# Designing a minibinder for the ribonuclease P protein component

How can a small helical protein cover a surface that is both charged and oily? This site on the ribonuclease P protein component from Planctomycetota mixes arginines and lysines with aromatic and aliphatic side chains, and a binder must accommodate both kinds of chemistry.

Target sequence: MDQSFSKKERLRKRKEFQLVFDKGERFGNNQLKIYALPNGDSVSRLGLVVGRKFGNSPRRNRFKRILREAYRLNKSLLHYGADIVVIPRPGLTELTLKAIEEKFKIILIQINDKLKK

Starting binder, 65 residues: QEEQEIKELISILKKFGSMSMKEGIAYMKKQYKKAEKEGKELLADLLAAILNQGGEEFLRDFFSQ

The two are predicted to dock like this:
């Protein structure tokens, strides 16, 4: 099973982010907000938006790394291509690494369940 | 309040379609300052995150469309 995370699996363009925010379905809560939009392809794409409230650049990069790893290990739970924007909220900093990964996994399952139809 | 801030972000992103990269960055920085002044924490946070995301390569791709 492929657990890599290539550049083609990343949201990069303004219009891609705009469409996900505008037409995507919301998931998560005050710890981790996620928007997901079916993209008509077999390959899902991920965009991370980690705000300045997570601290300085090293701390923000640490959260990006945690979320990318959680996605990489669990992206096979998505059987349909989706463009996904992940927005960690300040409450996420109170969770352990394990809890963050588990929360993200649960939301990916919820996204997949919605994409089935 | 946060739903309104996301709608505002969408409106800001839509306006970039008529702007050059330089104009878009300047507009986004202006909108960031406005959002901070108005206490729109989520909007300010998201605008700052986009501006600081991945450096110059990300911004070129982001504004290419």
């Amino acid at each position: 099973m492929d657990q890599s995370f290539s550049k083609k699996e990343r949201l990069r363009k303004r219009k891609e982010f705009q469409l996900v925010f505008d037409k995507g379905e919301r998931f998560g809560n005050n710890q981790l907000k996620i928007y997901a939009l079916p993209n008509g392809d077999s390959v899902s794409r991920l965009g991370l938006v980690v705000g300045r409230k997570f601290g300085n650049s090293p701390r923000r990069n640490r959260f990006k790394r945690i979320l990318r790893e959680a996605y990489r290990l669990n992206k096979s739970l998505l059987h349909y291509g989706a463009d996904i924007v992940v927005i960690p909220r300040p409450g996420l900093t109170e969770l352990t690494l394990k809890a963050i990964e588990e929360k993200f996994k649960i939301i990916l399952i919820q996204i997949n369940d919605k994409l089935k139809k | 309040q946060e739903e309104q801030e996301i709608k505002e972000l969408i409106s800001i992103l839509k306006k970039f379609g008529s702007m050059s990269m330089k104009e878009g960055i300047a507009y986004m920085k202006k909108q960031y300052k406005k959002a901070e002044k108005e206490g729109k924490e989520l909007l300010a946070d998201l605008l700052a995150a986009i501006l600081n995301q991945g450096g110059e390569e990300f911004l070129r791709d982001f504004f290419s469309q």

All structures and effects on binding here are computed, not measured. Each trial makes one edit to the baseline, the best binder so far.

Trial 1. Ile10, in binder helix 1, rests against target Phe21 and Asp22. Would I10K be a step backward? Prediction: Yes, binding worsens. No reliable bound arrangement emerges, perhaps because a charged lysine is a poor cover for the Phe21 ring, even with an acid nearby.

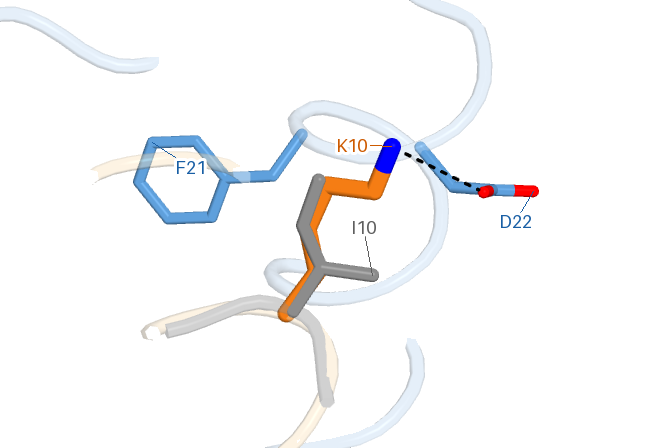
I10K beside target Phe21 and Asp22, with the old side chain gray, the new one orange and target residues blue. Dashes in these pictures mark polar contacts in a single prediction; only those that persist from model to model count as bonds in the text.

Trial 2. Glu3, in binder helix 1, forms a salt bridge with target Arg26. Is E3W an upgrade over the baseline? Prediction: No, it's a sideways move. Tryptophan lies against Arg26, possibly compensating for the lost charge pair, while binder Gln65 loses its contacts with target Lys13 and Arg14.

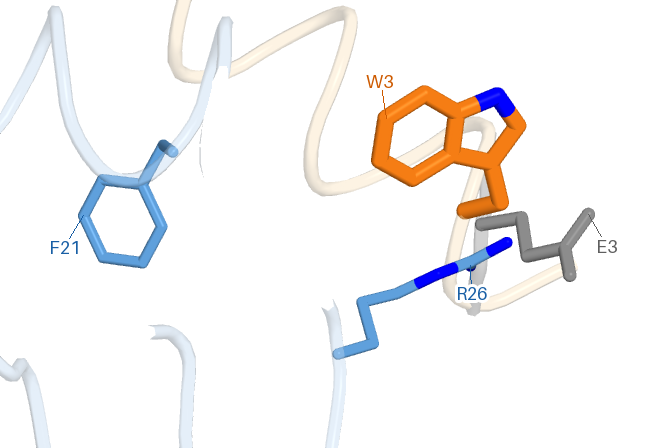
E3W with target Phe21 and Arg26.

Trial 3. Ile6, in binder helix 1, touches target Phe21 and Tyr35. Should I6F go into the affinity-maturation round? Prediction: No; it seems to undermine binding. The binder cannot be placed with confidence. A rigid ring may not fit where isoleucine meets these two aromatics.

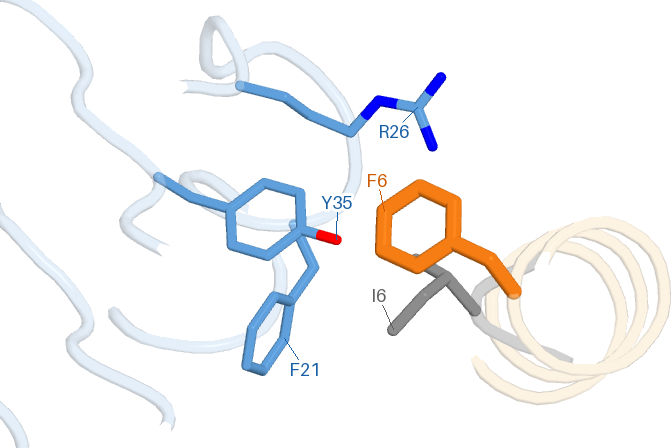
I6F with target Phe21, Arg26 and Tyr35.

Trial 4. Asp45, in binder helix 3, touches target Gly51, hydrogen-bonds to the backbone of Arg52 and Lys53, and pairs with Arg89. Would D45V be a step backward? Prediction: Yes, binding worsens. The complex becomes uncertain, probably because valine offers this basic pocket no negative charge.

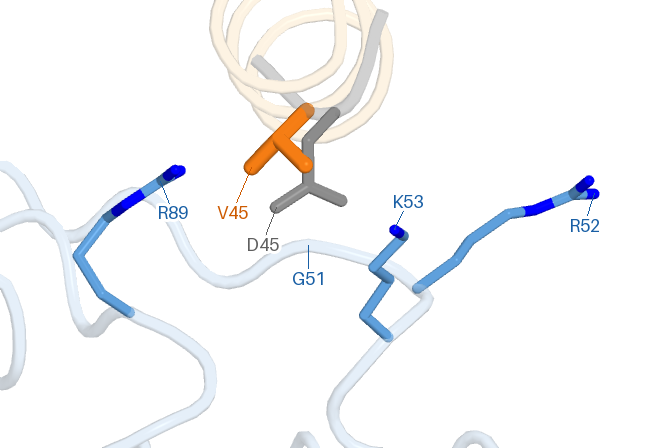
D45V with target Gly51, Arg52, Lys53 and Arg89.

Trial 5. Gly17, in binder helix 1, only grazes target Arg14. Is G17Y an upgrade? Prediction: No, it's a sideways move. Tyrosine settles against Arg14, but extra contact with that flexible residue apparently adds little.

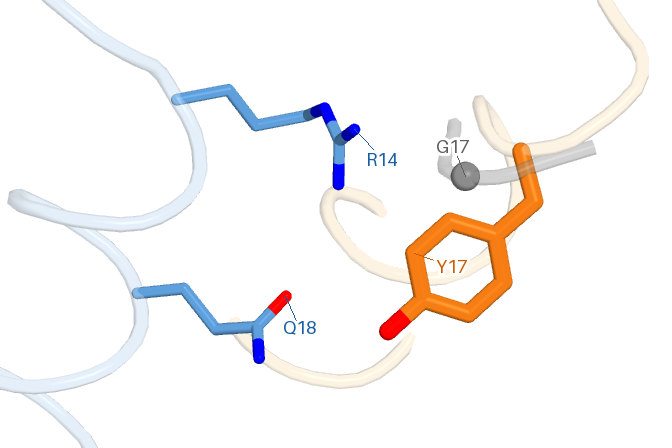
G17Y with target Arg14 and Gln18.

Trial 6. Glu36, in binder helix 2, has no lasting contact with the target. Should E36F go into affinity maturation? Prediction: Optional; binding seems unaffected. Phenylalanine makes none either, which may explain the result. Elsewhere, binder Lys14 loses its salt bridge to target Asp22, and binder Asp45 its hydrogen bond to the target's Arg52 backbone.

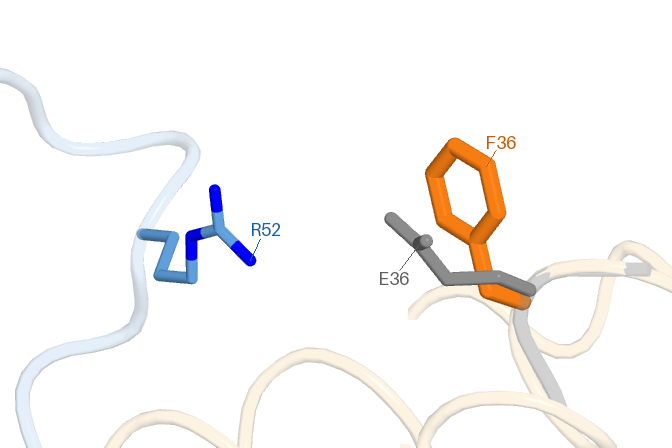
E36F with target Arg52.

Trial 7. Gln65, the binder's last residue, touches target Lys13 and hydrogen-bonds through its backbone to Arg14. Would Q65E be a step backward? Prediction: No, more like standing still. Glutamate merely brushes Lys13. Binder Glu3 also loses its bridge to target Arg26, and binder Glu41 its packing against target Lys53, suggesting that these contacts are dispensable.

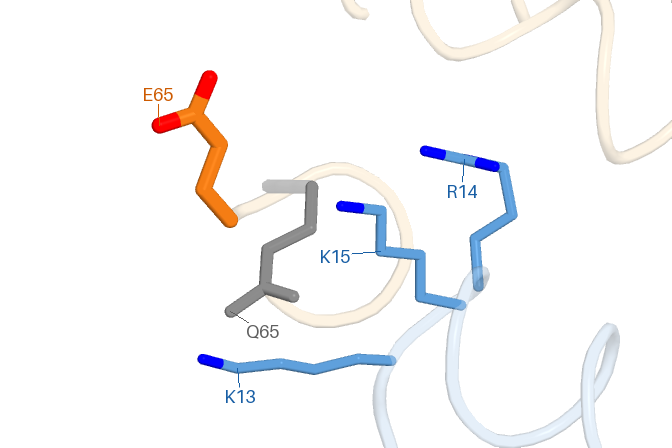
Q65E with target Lys13, Arg14 and Lys15.

Trial 8. Glu41, in binder helix 3, lies against target Lys53 and pairs with its charge. Is E41D an upgrade? Prediction: No, it's a sideways move. The shorter aspartate keeps the salt bridge without the packing, so the extra methylene seems unimportant.

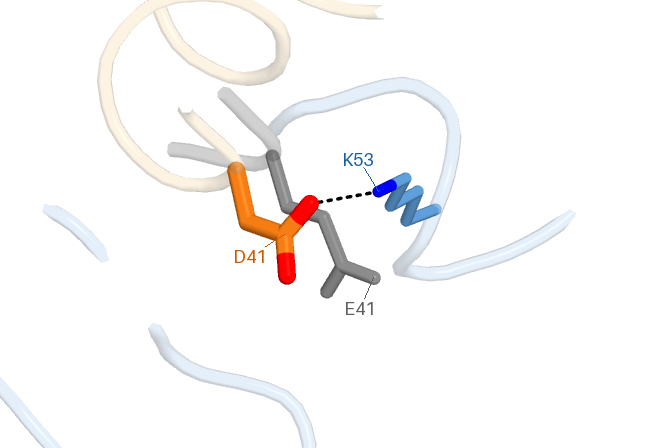
E41D with target Lys53.

Trial 9. Binder Gln65 still meets target Lys13 and Arg14 in the baseline. Should Q65M go into affinity maturation? Prediction: Optional; binding seems unaffected. Methionine only skims both residues. With acidic and nonpolar replacements both tolerated, this terminus probably contributes little.

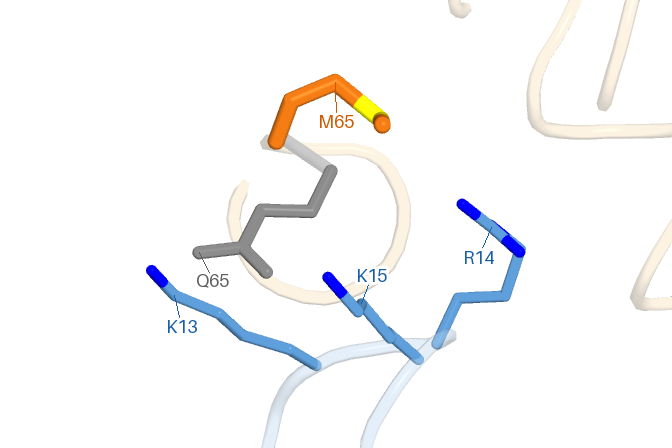
Q65M with target Lys13, Arg14 and Lys15.

Trial 10. Leu42, in binder helix 3, just reaches target Arg89. Would L42Y be a step backward? Prediction: Yes, binding worsens greatly. No convincing complex forms. Leucine's faint contact does not explain so large a loss, though tyrosine may crowd the interface or the binder's own fold.

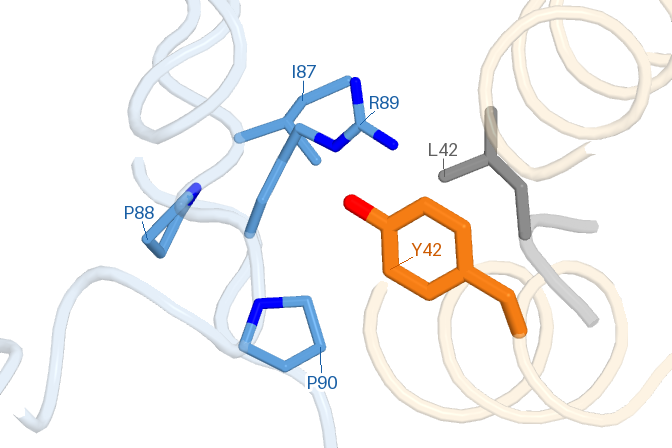
L42Y with target Ile87, Pro88, Arg89 and Pro90.

Trial 11. Leu46, in binder helix 3, sits against target Val49 and Ile87. Is L46I an upgrade? Prediction: Yes, it's an upgrade, and it joins the baseline. Isoleucine keeps both contacts and adds target Phe21, so branching nearer the backbone probably suits this hydrophobic patch. The gain comes despite lost salt bridges from binder Glu2 and Lys14 to target Arg89 and Asp22, respectively, and lost packing of binder Glu41 against target Lys53.

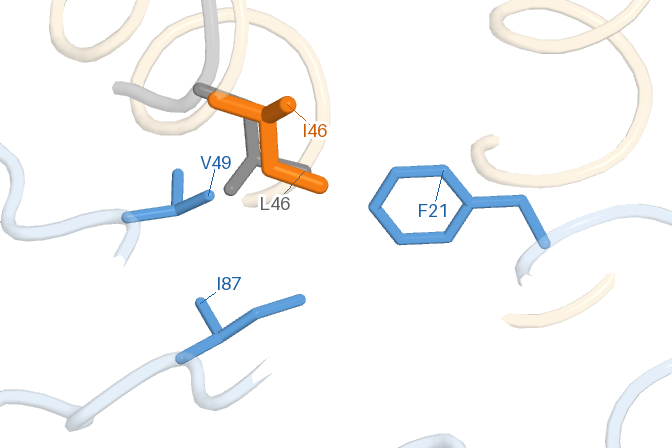
L46I with target Phe21, Val49 and Ile87.

Trial 12. Ala48, in binder helix 3, touches target Arg52. Should A48D go into affinity maturation? Prediction: Yes; it seems to boost binding, and it is carried forward. Aspartate keeps the contact, forms a salt bridge with Arg52 and hydrogen-bonds to that residue's backbone. This double grip likely outweighs a hydrogen bond lost between binder Gln53 and target Lys64.

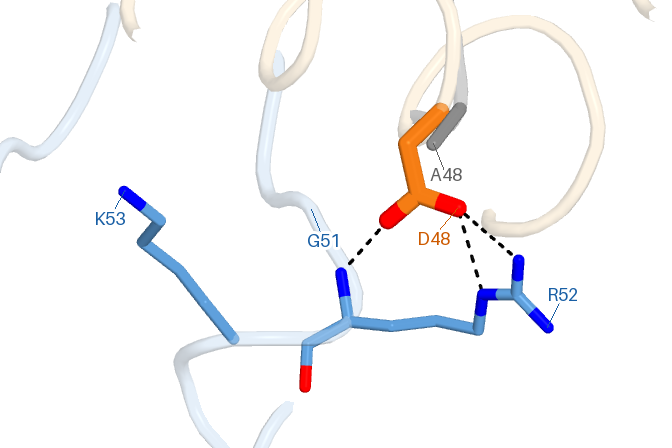
A48D with target Gly51, Arg52 and Lys53.

Trial 13. Leu13, in binder helix 1, nestles against target Arg14 and Gln18, its backbone hydrogen-bonding to Arg14. Would L13R be a step backward? Prediction: Yes, binding worsens sharply. The binder's placement becomes unreliable. Arginine may be too long for this space, and its charge may repel Arg14.

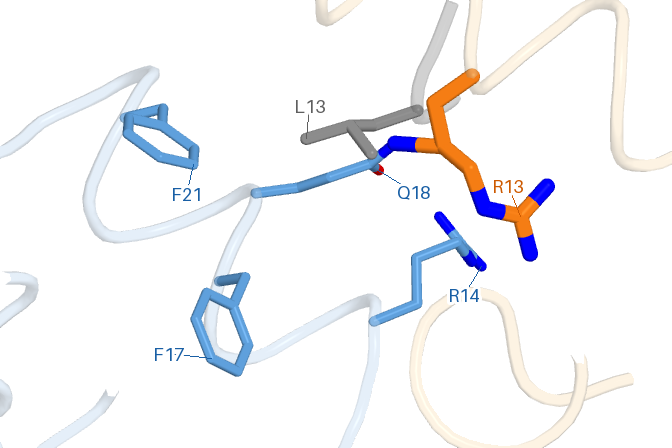
L13R with target Arg14, Phe17, Gln18 and Phe21.

Trial 14. Ala49, in binder helix 3, contacts target Val49 and Val50. Is A49W an upgrade? Prediction: No, it's a downgrade. Tryptophan keeps both contacts, reaches target Phe17 and Leu48, and hydrogen-bonds to the Leu48 backbone, while binder Gln53 loses its own bond there. Despite the added contacts, the bulky ring probably disturbs a close fit.

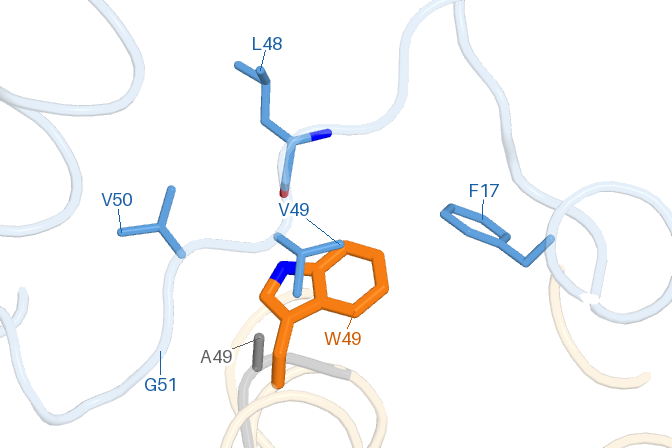
A49W with target Phe17, Leu48, Val49, Val50 and Gly51.

Trial 15. Binder Asp45 now leans on target Lys53 and pairs with Arg89. Should D45E go into affinity maturation? Prediction: Optional; binding seems unaffected. Glutamate touches target Gly51 instead of Lys53 and keeps the salt bridge. Set beside the valine result, this suggests that charge matters more here than length.

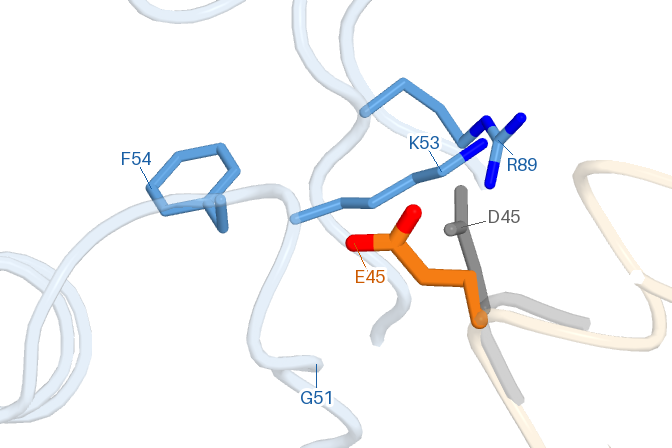
D45E with target Gly51, Lys53, Phe54 and Arg89.

Trial 16. Binder Leu13 remains against target Arg14 and Gln18. Would L13Y be a step backward? Prediction: Yes, binding worsens greatly. Tyrosine keeps the backbone hydrogen bond and the Gln18 contact, but trades packing against Arg14 for target Phe17 and Phe21. Binder Lys14 loses touch with Gln18. Since arginine also fares badly, leucine's smaller, nonpolar shape may be what fits.

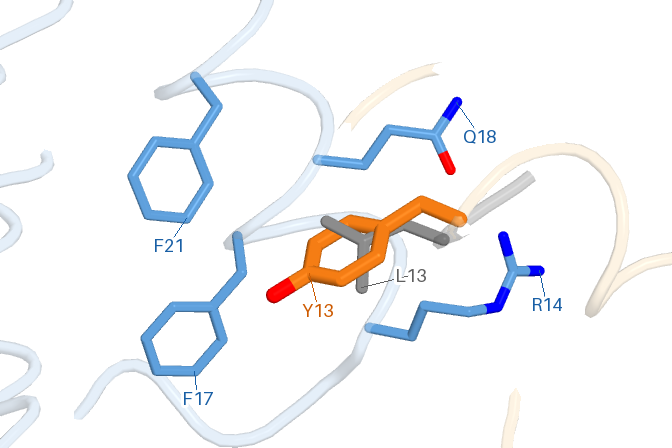
L13Y with target Arg14, Phe17, Gln18 and Phe21.

Trial 17. Binder Glu3 now only grazes target Arg26. Is E3R an upgrade? Prediction: No, it's a sideways move. Arginine finds no steady partner, so charge at this edge seems to matter little. Elsewhere, binder Gln53 gains packing against target Lys64, while binder Asp45 loses it against target Lys53.

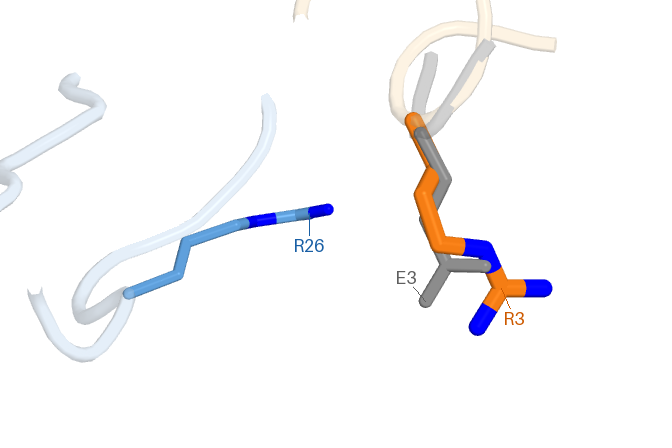
E3R with target Arg26.

Trial 18. Ile50, in binder helix 3, makes no consistent target contact. Should I50F go into affinity maturation? Prediction: Yes; it seems to boost binding, and it enters the baseline. Phenylalanine reaches target Phe17, probably covering nonpolar surface that isoleucine is too short to meet.

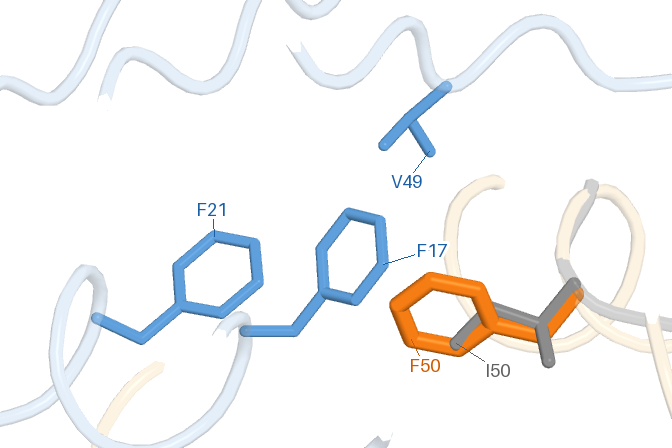
I50F with target Phe17, Phe21 and Val49.

Trial 19. Ser64, in the binder's tail, lightly touches target Lys13. Would S64F be a step backward? Prediction: No, more like standing still. The ring makes no lasting target contact, which likely explains the indifference, although binder Asp45 gains packing against target Arg89.

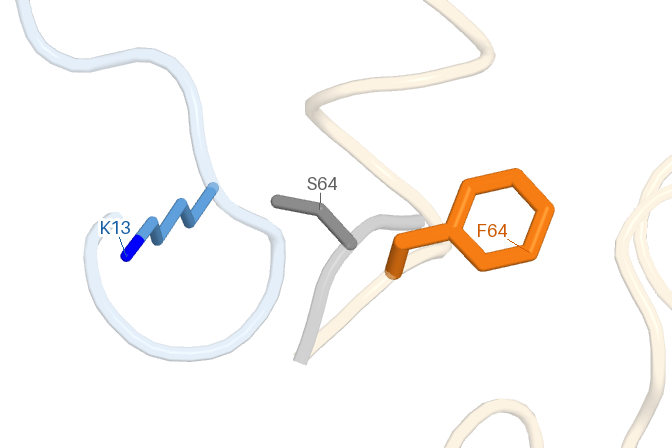
S64F with target Lys13.

The best design of the series carries L46I, A48D and I50F. It is predicted to bind far better than the start, with a confidently modelled interface.

Final sequence: QEEQEIKELISILKKFGSMSMKEGIAYMKKQYKKAEKEGKELLADILDAFLNQGGEEFLRDFFSQ

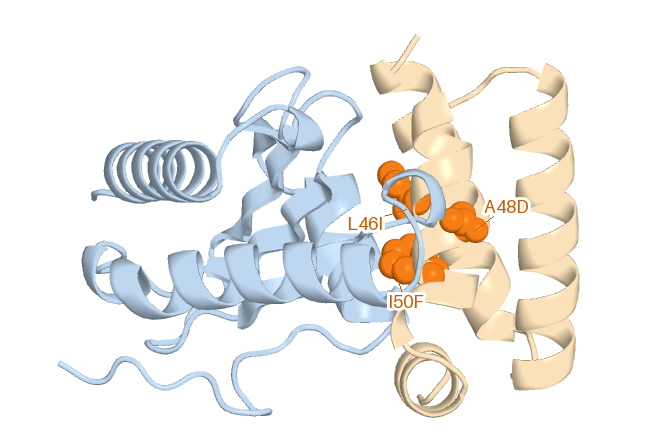
The final complex, with the target pale blue, the binder pale orange and side chains that differ from the start as orange spheres.

What does this target want from a binder? The predictions favor a closely fitted hydrophobic center. Binder Ile6, Leu9 and Ile10 cover target Phe21, and binder Ile46 spans target Phe21, Val49 and Ile87. The rings of binder Phe50, Phe58 and Phe62 gather at target Phe17.

Around that center, they favor acids that meet basic residues directly: aspartate or glutamate at binder position 45 for target Arg89, and aspartate at 48 for target Arg52. The model also pairs binder Asp61 with target Arg12 and hydrogen-bonds binder Gln53 and Phe62 to the target's backbone, though no trial tests these positions.

The predictions favor keeping isoleucine at binder positions 6 and 10, leucine at 13 and 42, and a small alanine at 49, and they are indifferent to the edits tried at 3, 17, 36, 41, 64 and 65. They argue against positive charge at 10 or 13, removing the acid at 45, and large aromatic rings at 6, 13, 42 or 49.